Q: What chemical problem does this site pose for a binder?

A: The target, an EthD domain-containing protein from Pedobacter, presents aromatic and aliphatic side chains interspersed with polar groups. A binder has to cover the greasy parts while giving partners to the polar atoms it takes away from water. All structures and effects described here are computed, and none has been confirmed by experiment.

Q: These are the sequences, with a 76-residue minibinder as the starting design.

Target: MIKFTFLVNKLPHLSTEEFVDYHKNHHAPLFCSIPEVELYVRKYVVNHPIVAEGFPKPLYDALVEISFDSFDDFNSFFNSENYLTKVHPDEPTFFDTSNYVAMATNETIIKAGA

Starting binder: MLTEEVLDEIAEALKESKELPLFMLFDIIHKILKENGYDYDKDAKENKKAIAKELKKLYPNDDKFNKFIRIFLKQN

Modelled complex:
């Protein structure tokens, strides 16, 4: 299981609330609307920071996690014409695509969720 | 209108990043245009054509760049 993690910041003109609403209610459904999601994406999770007393201000406005069975499946998804023409063009409308962090990780489940 | 200097910067950055997924190549172009004071959406069709022409000139028989160019020109 390969997990790709993206840390992104909202565009400056959006409020945090506008960004979260757009991400959850427009971009995420758009992402899920292409057939390659059912073929390749095993898990898609968007995380937005909350106020946590005693924690520093978050450096990013969202953490996105996208899981695949293999790196080949990652490449098949993100190089697909549907992703590149239908989903990717929406990304620069709500987050800063010039300044994000991306990493590939191997996920090891130490304690399974409920 | 993209200058020759900006076109050369884009072509070099894409060559250095050729092994990356195609979506990251689009993001690199977006970043370089923004850093040079261009609005990505303004004159996008003309700017994408200029970038595609430069890539075809510099990397004419590269299958990955040929796929990239085809899709890049389809984006709105």
């Amino acid at each position: 299981m390969i997990k790709f993690t993206f840390l992104v910041n909202k565009l400056p003109h959006l409020s945090t609330e506008e960004f979260v609403d757009y991400h959850k209610n427009h971009h995420a459904p758009l992402f899920c609307s292409i057939p390659e999601v059912e073929l390749y994406v095993r898990k898609y999770v968007v995380n937005h920071p909350i106020v946590a007393e005693g924690f520093p201000k978050p450096l990013y406005d969202a953490l996105v996690e996208i899981s695949f069975d293999s790196f080949d499946d990652f490449n098949s998804f993100f190089n697909s014409e549907n992703y590149l023409t239908k989903v990717h063009p929406d990304e620069p409308t709500f987050f800063d695509t010039s300044n994000y962090v991306a990493m590939a990780t191997n996920e090891t489940i130490i304690k399974a969720g409920a | 209108m993209l200058t020759e200097e900006v076109l050369d910067e884009i072509a070099e950055a894409l060559k250095e990043s050729k092994e990356l997924p195609l979506f990251m190549l689009f993001d690199i172009i977006h970043k370089i245009l923004k850093e040079n004071g261009y609005d990505y959406d303004k004159d996008a069709k003309e700017n994408k054509k200029a970038i595609a022409k430069e890539l075809k000139k510099l990397y004419p028989n590269d299958d990955k760049f040929n796929k990239f160019i085809r899709i890049f020109l389809k984006q709105n």

What happens in the first round, with K67Y in the binder's helix 4?

A: The design is predicted to bind better, and it becomes the running best. Lys67 hydrogen-bonds to the backbone of target Asn79. Tyrosine keeps that link and also reaches the backbone of target Glu81, which may anchor the helix more firmly.

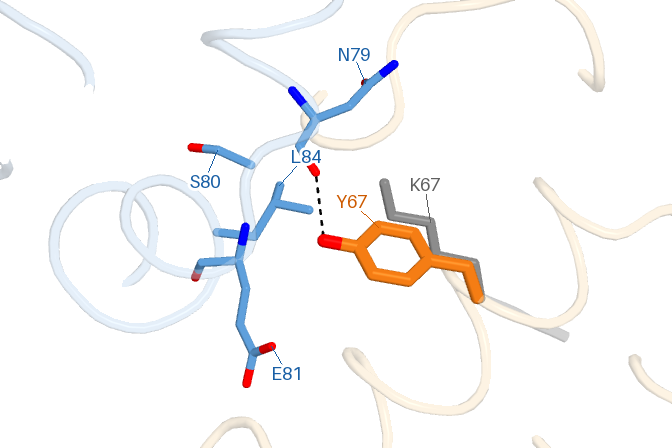
K67Y near target Asn79 and Glu81, with the old side chain gray, the new one orange and target residues blue. Dashes in these pictures mark polar contacts in a single prediction; only those that persist from model to model count as bonds in the text.

Q: And K74Y, further along that helix?

A: Computed binding goes down, so Lys74 stays. The lysine forms a salt bridge with target Glu81, whereas the uncharged tyrosine finds no lasting partner.

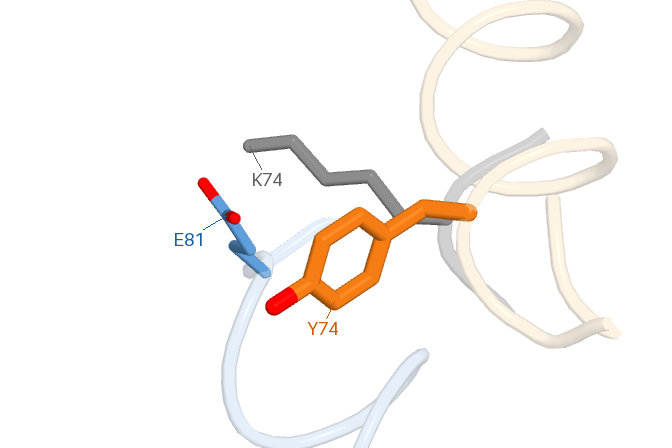
K74Y near target Glu81.

Q: What does F23R do in helix 2?

A: The modelled interface deteriorates. Phe23 nestles among target Phe6, Phe78, Tyr83 and His88. Arginine gains a hydrogen bond to Tyr83 and a salt bridge with target Glu91, but stops packing against Phe78 and Tyr83, and binder Pro21 and Leu22 lose contacts too. The polar gains apparently cannot replace a ring in this aromatic pocket, and Phe23 is kept.

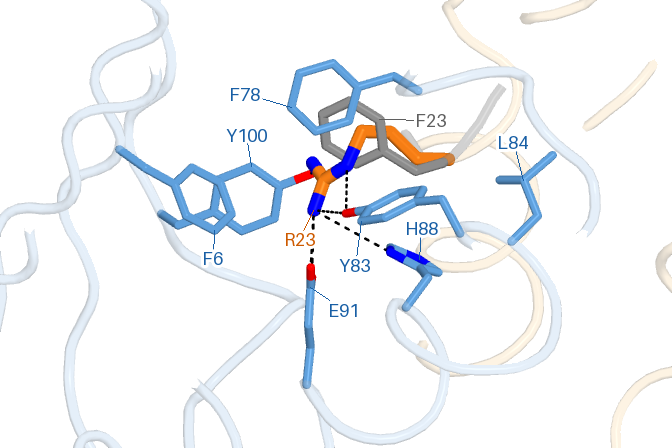
F23R among target Phe6, Phe78, Tyr83, His88 and Glu91.

Q: How about Q75R, in the loop after helix 4?

A: By the model, this design is more likely to bind, and it takes over as the running best. Like glutamine, arginine hydrogen-bonds to the backbone of target Leu84 and rests against target Pro89. Its longer side chain adds a hydrogen bond to target His88, the probable source of the gain.

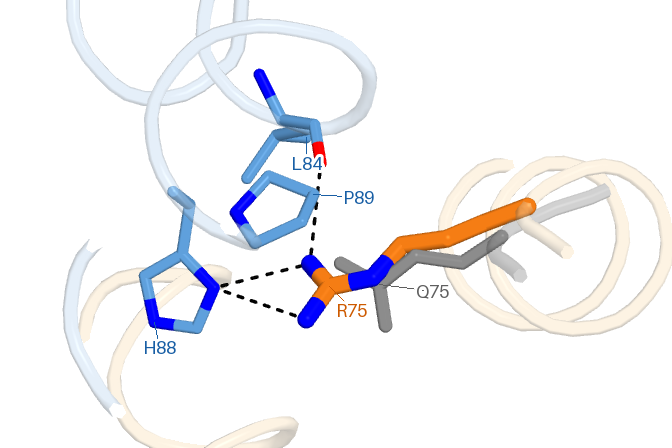
Q75R beside target Leu84, His88 and Pro89.

Q: What comes of H30K in helix 2?

A: Computed binding is essentially unchanged, so the substitution is not carried forward. His30 only grazes target Pro92 and Thr97. Lysine settles against Pro92, and binder Tyr67 picks up contact with target Leu84, without evident benefit.

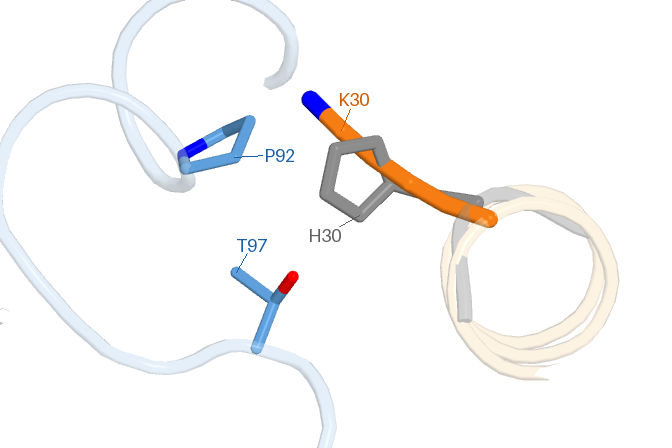
H30K near target Pro92 and Thr97.

Q: And D27S, a turn earlier?

A: It is predicted to bind far worse and is dropped. Asp27 hydrogen-bonds to target His88 and Tyr100 and lies against the Tyr100 side chain. Serine hardly reaches either, suggesting that it is too short to stand in for the carboxylate.

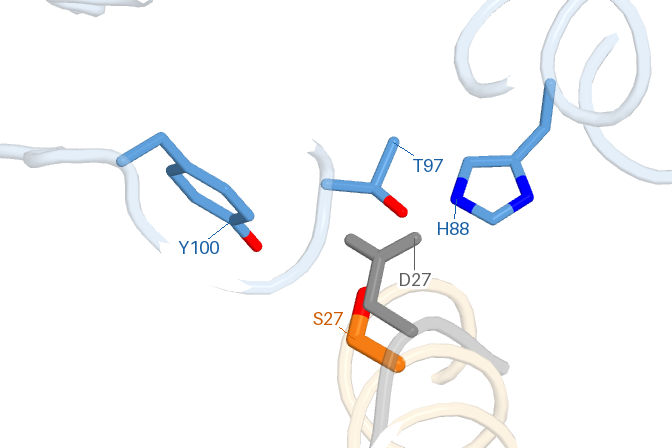
D27S near target His88, Thr97 and Tyr100.

Q: What is the effect of R75F?

A: The modelled interface gets worse, and Arg75 remains. Phenylalanine still leans on target Pro89 but cannot supply the hydrogen bonds to His88 and the Leu84 backbone, which likely explains the decline. Binder Arg70 also loses its salt bridge with target Glu81.

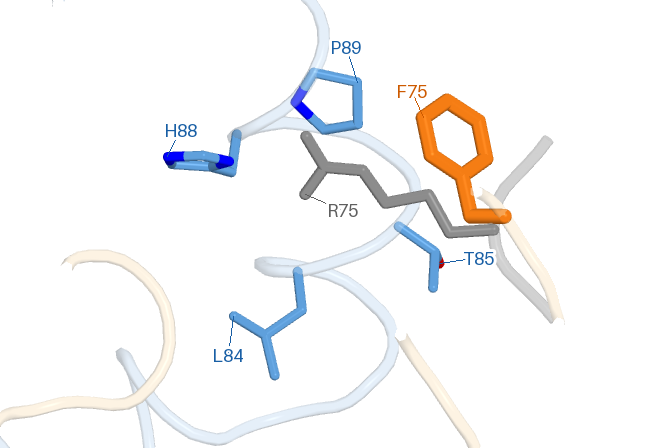
R75F beside target Leu84, His88 and Pro89.

Q: How do F23L and M24L fare together in helix 2?

A: Computed binding falls, so neither is kept. Leu23 holds on to target Phe78 and Tyr83 but no longer packs against Phe4 or His88, while binder residue 24 stays marginal to the interface. A less well filled pocket is a plausible cause, though this round cannot separate the substitutions.

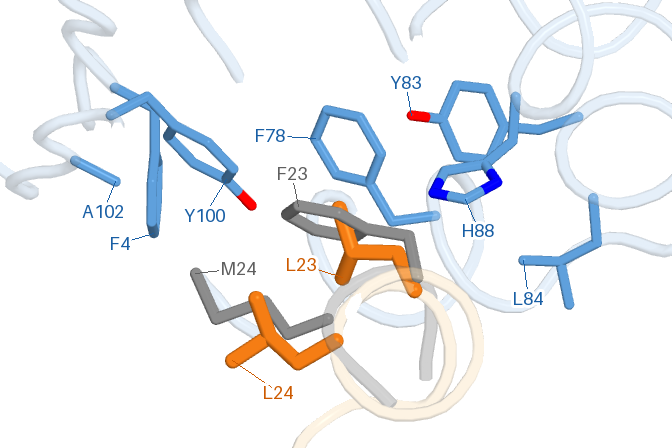
F23L and M24L near target Phe4, Phe78, Tyr83, His88 and Tyr100.

Q: What about R70Y in helix 4?

A: The design is predicted to bind about as well as the running best, which stays in place. Arginine's salt bridge with target Glu81 gives way to a glancing contact. That bridge seems dispensable, perhaps because binder Lys74 already pairs with the same carboxylate.

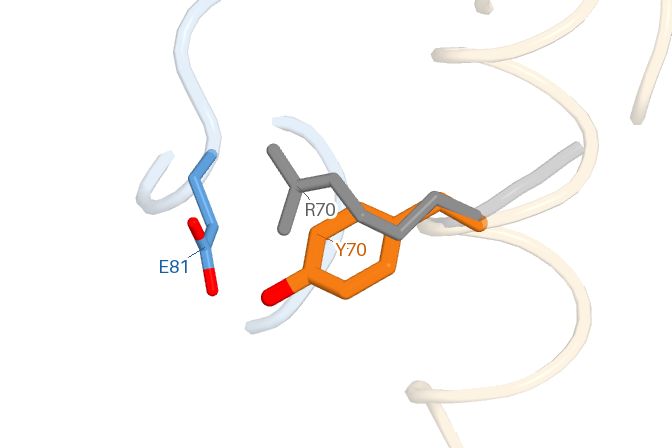
R70Y near target Glu81.

Q: And F23T combined with D27T?

A: The model makes this design much less likely to bind, and it is discarded. Thr23 retains only packing against target His88, and Thr27 has no stable contact. Binder Pro21, Phe26 and Lys31 lose contacts as well. The aromatic packing and the aspartate's hydrogen bonds vanish together, so the blame cannot be divided.

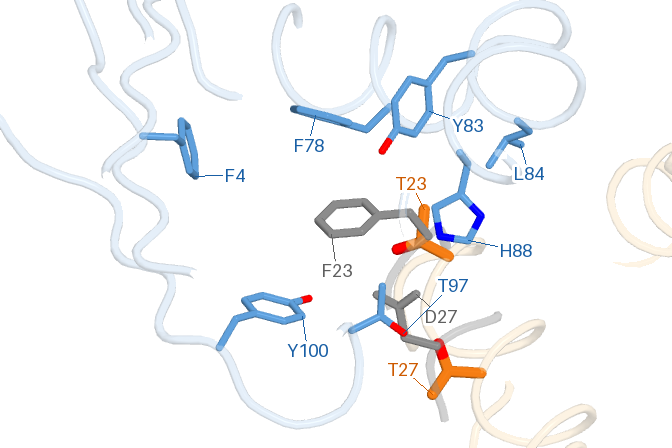
F23T and D27T near target Phe78, Tyr83, His88 and Tyr100.

Q: What does D27L do by itself?

A: Computed binding drops sharply, so Asp27 stays. Leucine nestles against target Phe6, His88, Thr97 and Tyr100, and binder His30 and Lys34 gain polar links to target Thr97 and Asp96, respectively. Yet the hydrogen bonds from position 27 to His88 and Tyr100 are gone, as with serine. They appear to matter more than added hydrophobic contact.

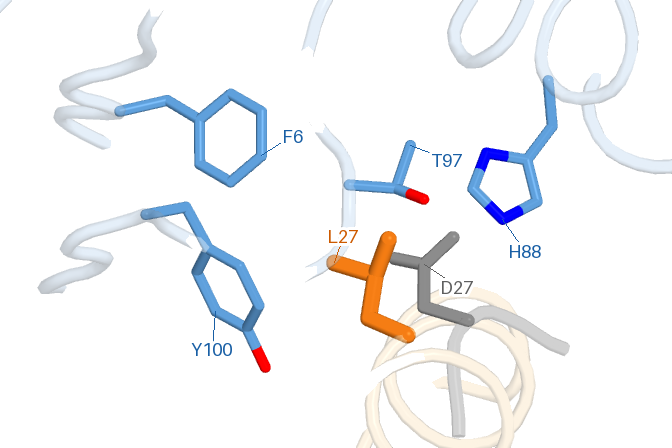
D27L among target Phe6, His88, Thr97 and Tyr100.

Q: How does Y67R compare with the running best?

A: It is predicted to bind worse, and Tyr67 is retained. Arginine bonds to the backbone of target Asn79 but misses that of Glu81, just as the original lysine does. This supports the idea that tyrosine's advantage lies in spanning them.

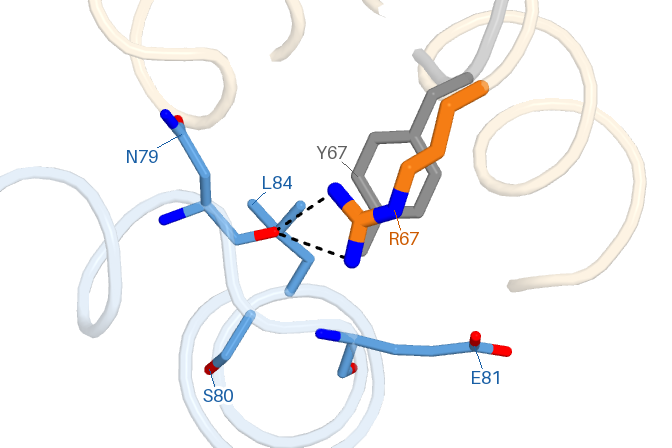
Y67R near target Asn79 and Glu81.

Q: What happens with H30R and L33M, both in helix 2?

A: The modelled interface improves, and the pair enters the running best. Arg30 lies against target Pro92, which histidine only brushes. Residue 33 has no persistent target contact before or after, and binder Phe23 loses touch with target Phe4. Lysine at 30 also reaches Pro92 without a gain, so the contacts leave the improvement unexplained, and neither substitution can take sole credit.

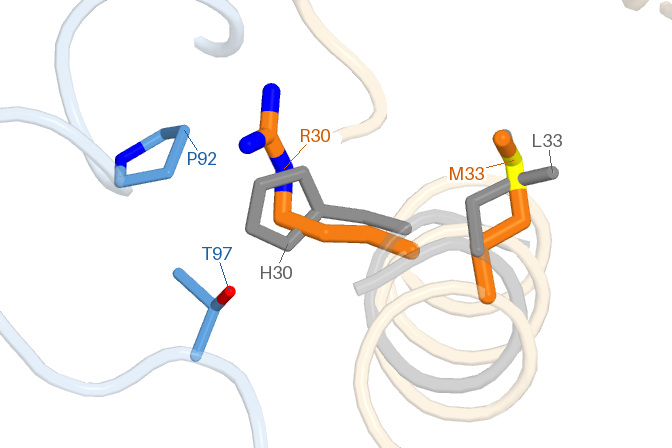
H30R and L33M, with target Pro92 and Thr97.

Q: And L22R, near the start of helix 2?

A: The design is predicted to bind much worse, so Leu22 stays. Leucine packs against target Asn79 and Leu84, and its backbone hydrogen-bonds to Asn79. Arginine still touches and bonds to Asn79, but gives up the backbone bond and the Leu84 contact. A charged group probably suits this hydrophobic spot poorly.

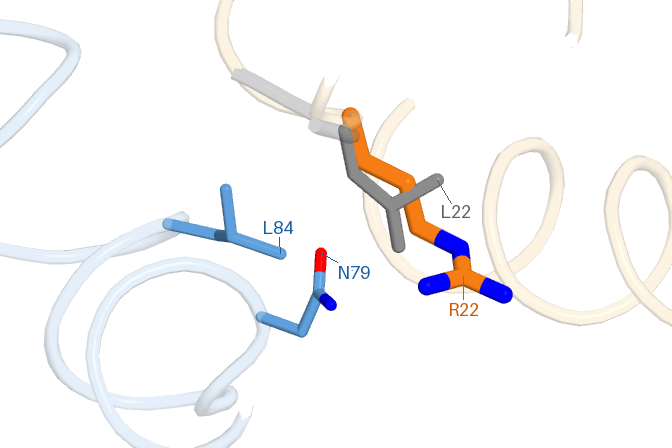
L22R near target Asn79 and Leu84.

Q: What does K48S do in helix 3?

A: Computed binding holds about level, and the running best keeps its lysine. Neither side chain makes regular contact with the target, consistent with a position outside the interface.

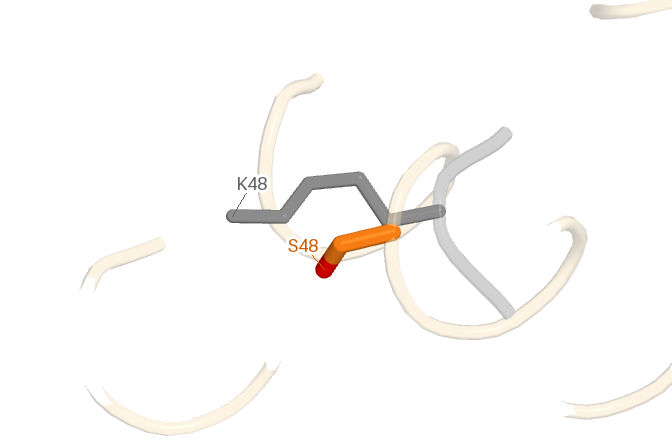
K48S, with no target residue close enough to be drawn.

Q: How does F23Y turn out?

A: By the model it is less likely to bind, so Phe23 remains. Tyrosine preserves the contacts with target Phe78, Tyr83 and His88 but loses Phe6. Its hydroxyl gains no hydrogen bond to the target and may be costly to bury.

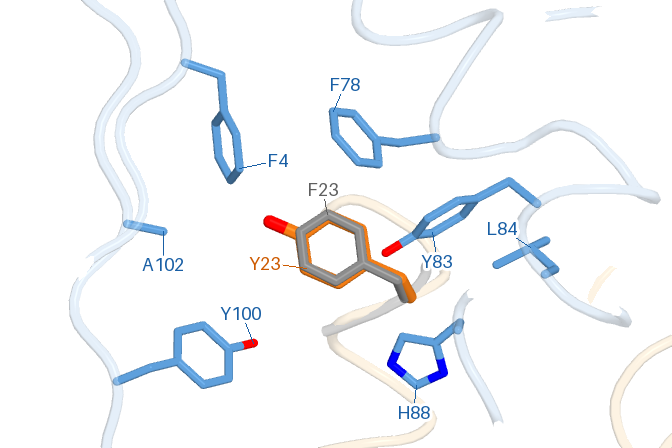
F23Y among target Phe78, Tyr83 and His88.

Q: What about K64W in helix 4?

A: The modelled interface deteriorates, and the substitution is left out. Lys64 only skims target Asn79, and tryptophan makes no consistent contact. Elsewhere, binder Phe23 and Lys74 gain packing, but Leu22 stops packing against Asn79 and Tyr67 loses its bond to the Glu81 backbone. The bulky ring may act indirectly by unsettling its neighbours.

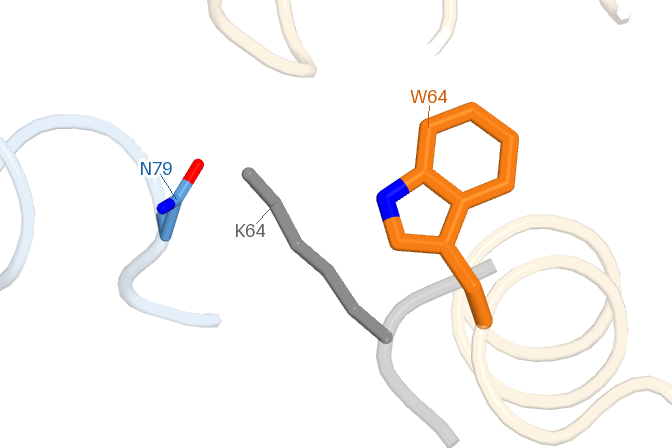
K64W near target Asn79.

Q: And R30Y?

A: Computed binding goes down, so Arg30 is kept. Both side chains rest on target Pro92, and the contacts do not explain the difference.

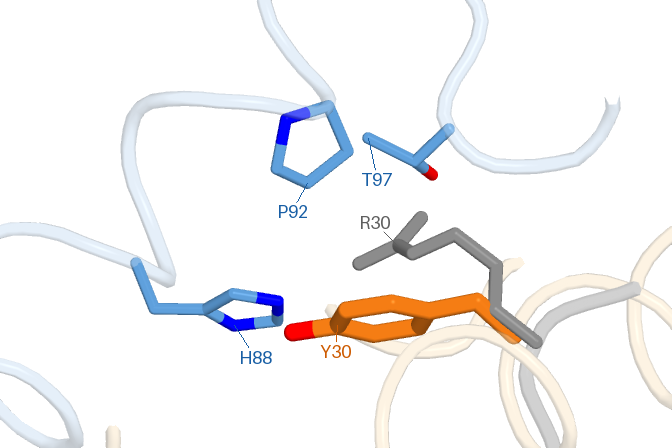
R30Y near target His88, Pro92 and Thr97.

Q: Which design is best overall?

A: The one carrying H30R, L33M, K67Y and Q75R. It is predicted to bind far better than the starting design, and its interface is modelled with confidence.

Final binder: MLTEEVLDEIAEALKESKELPLFMLFDIIRKIMKENGYDYDKDAKENKKAIAKELKKLYPNDDKFNYFIRIFLKRN

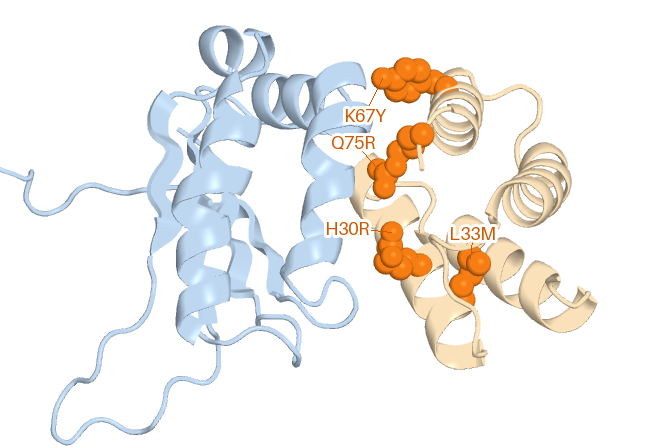
The final complex, with the target pale blue, the binder pale orange and the side chains that differ from the start as orange spheres.

Q: What, then, does this target want from a binder?

A: On helix 2, the predictions favor hydrophobic Leu22 against target Leu84, Phe23 in the pocket of target Phe6, Phe78, Tyr83 and His88, and Asp27 accepting hydrogen bonds from target His88 and Tyr100. Binder Pro21, Phe26, Lys31 and Ile71 provide surrounding contacts, though their preferences are untested.

On helix 4 and the following loop, they favor Tyr67 spanning the target backbone at Asn79 and Glu81, positively charged Lys74 paired with Glu81, and Arg75 donating hydrogen bonds to target His88 and the Leu84 backbone. Arginine is preferred to tyrosine at binder position 30, although its gain over histidine appears only alongside Met33. Positions 48 and 70 tolerate the substitutions tried.

The predictions argue most strongly against arginine at binder position 22 and against giving up the carboxylate at 27. They also disfavor polar groups at 23, tryptophan at 64, and aromatic rings that displace the polar contacts at 74 and 75.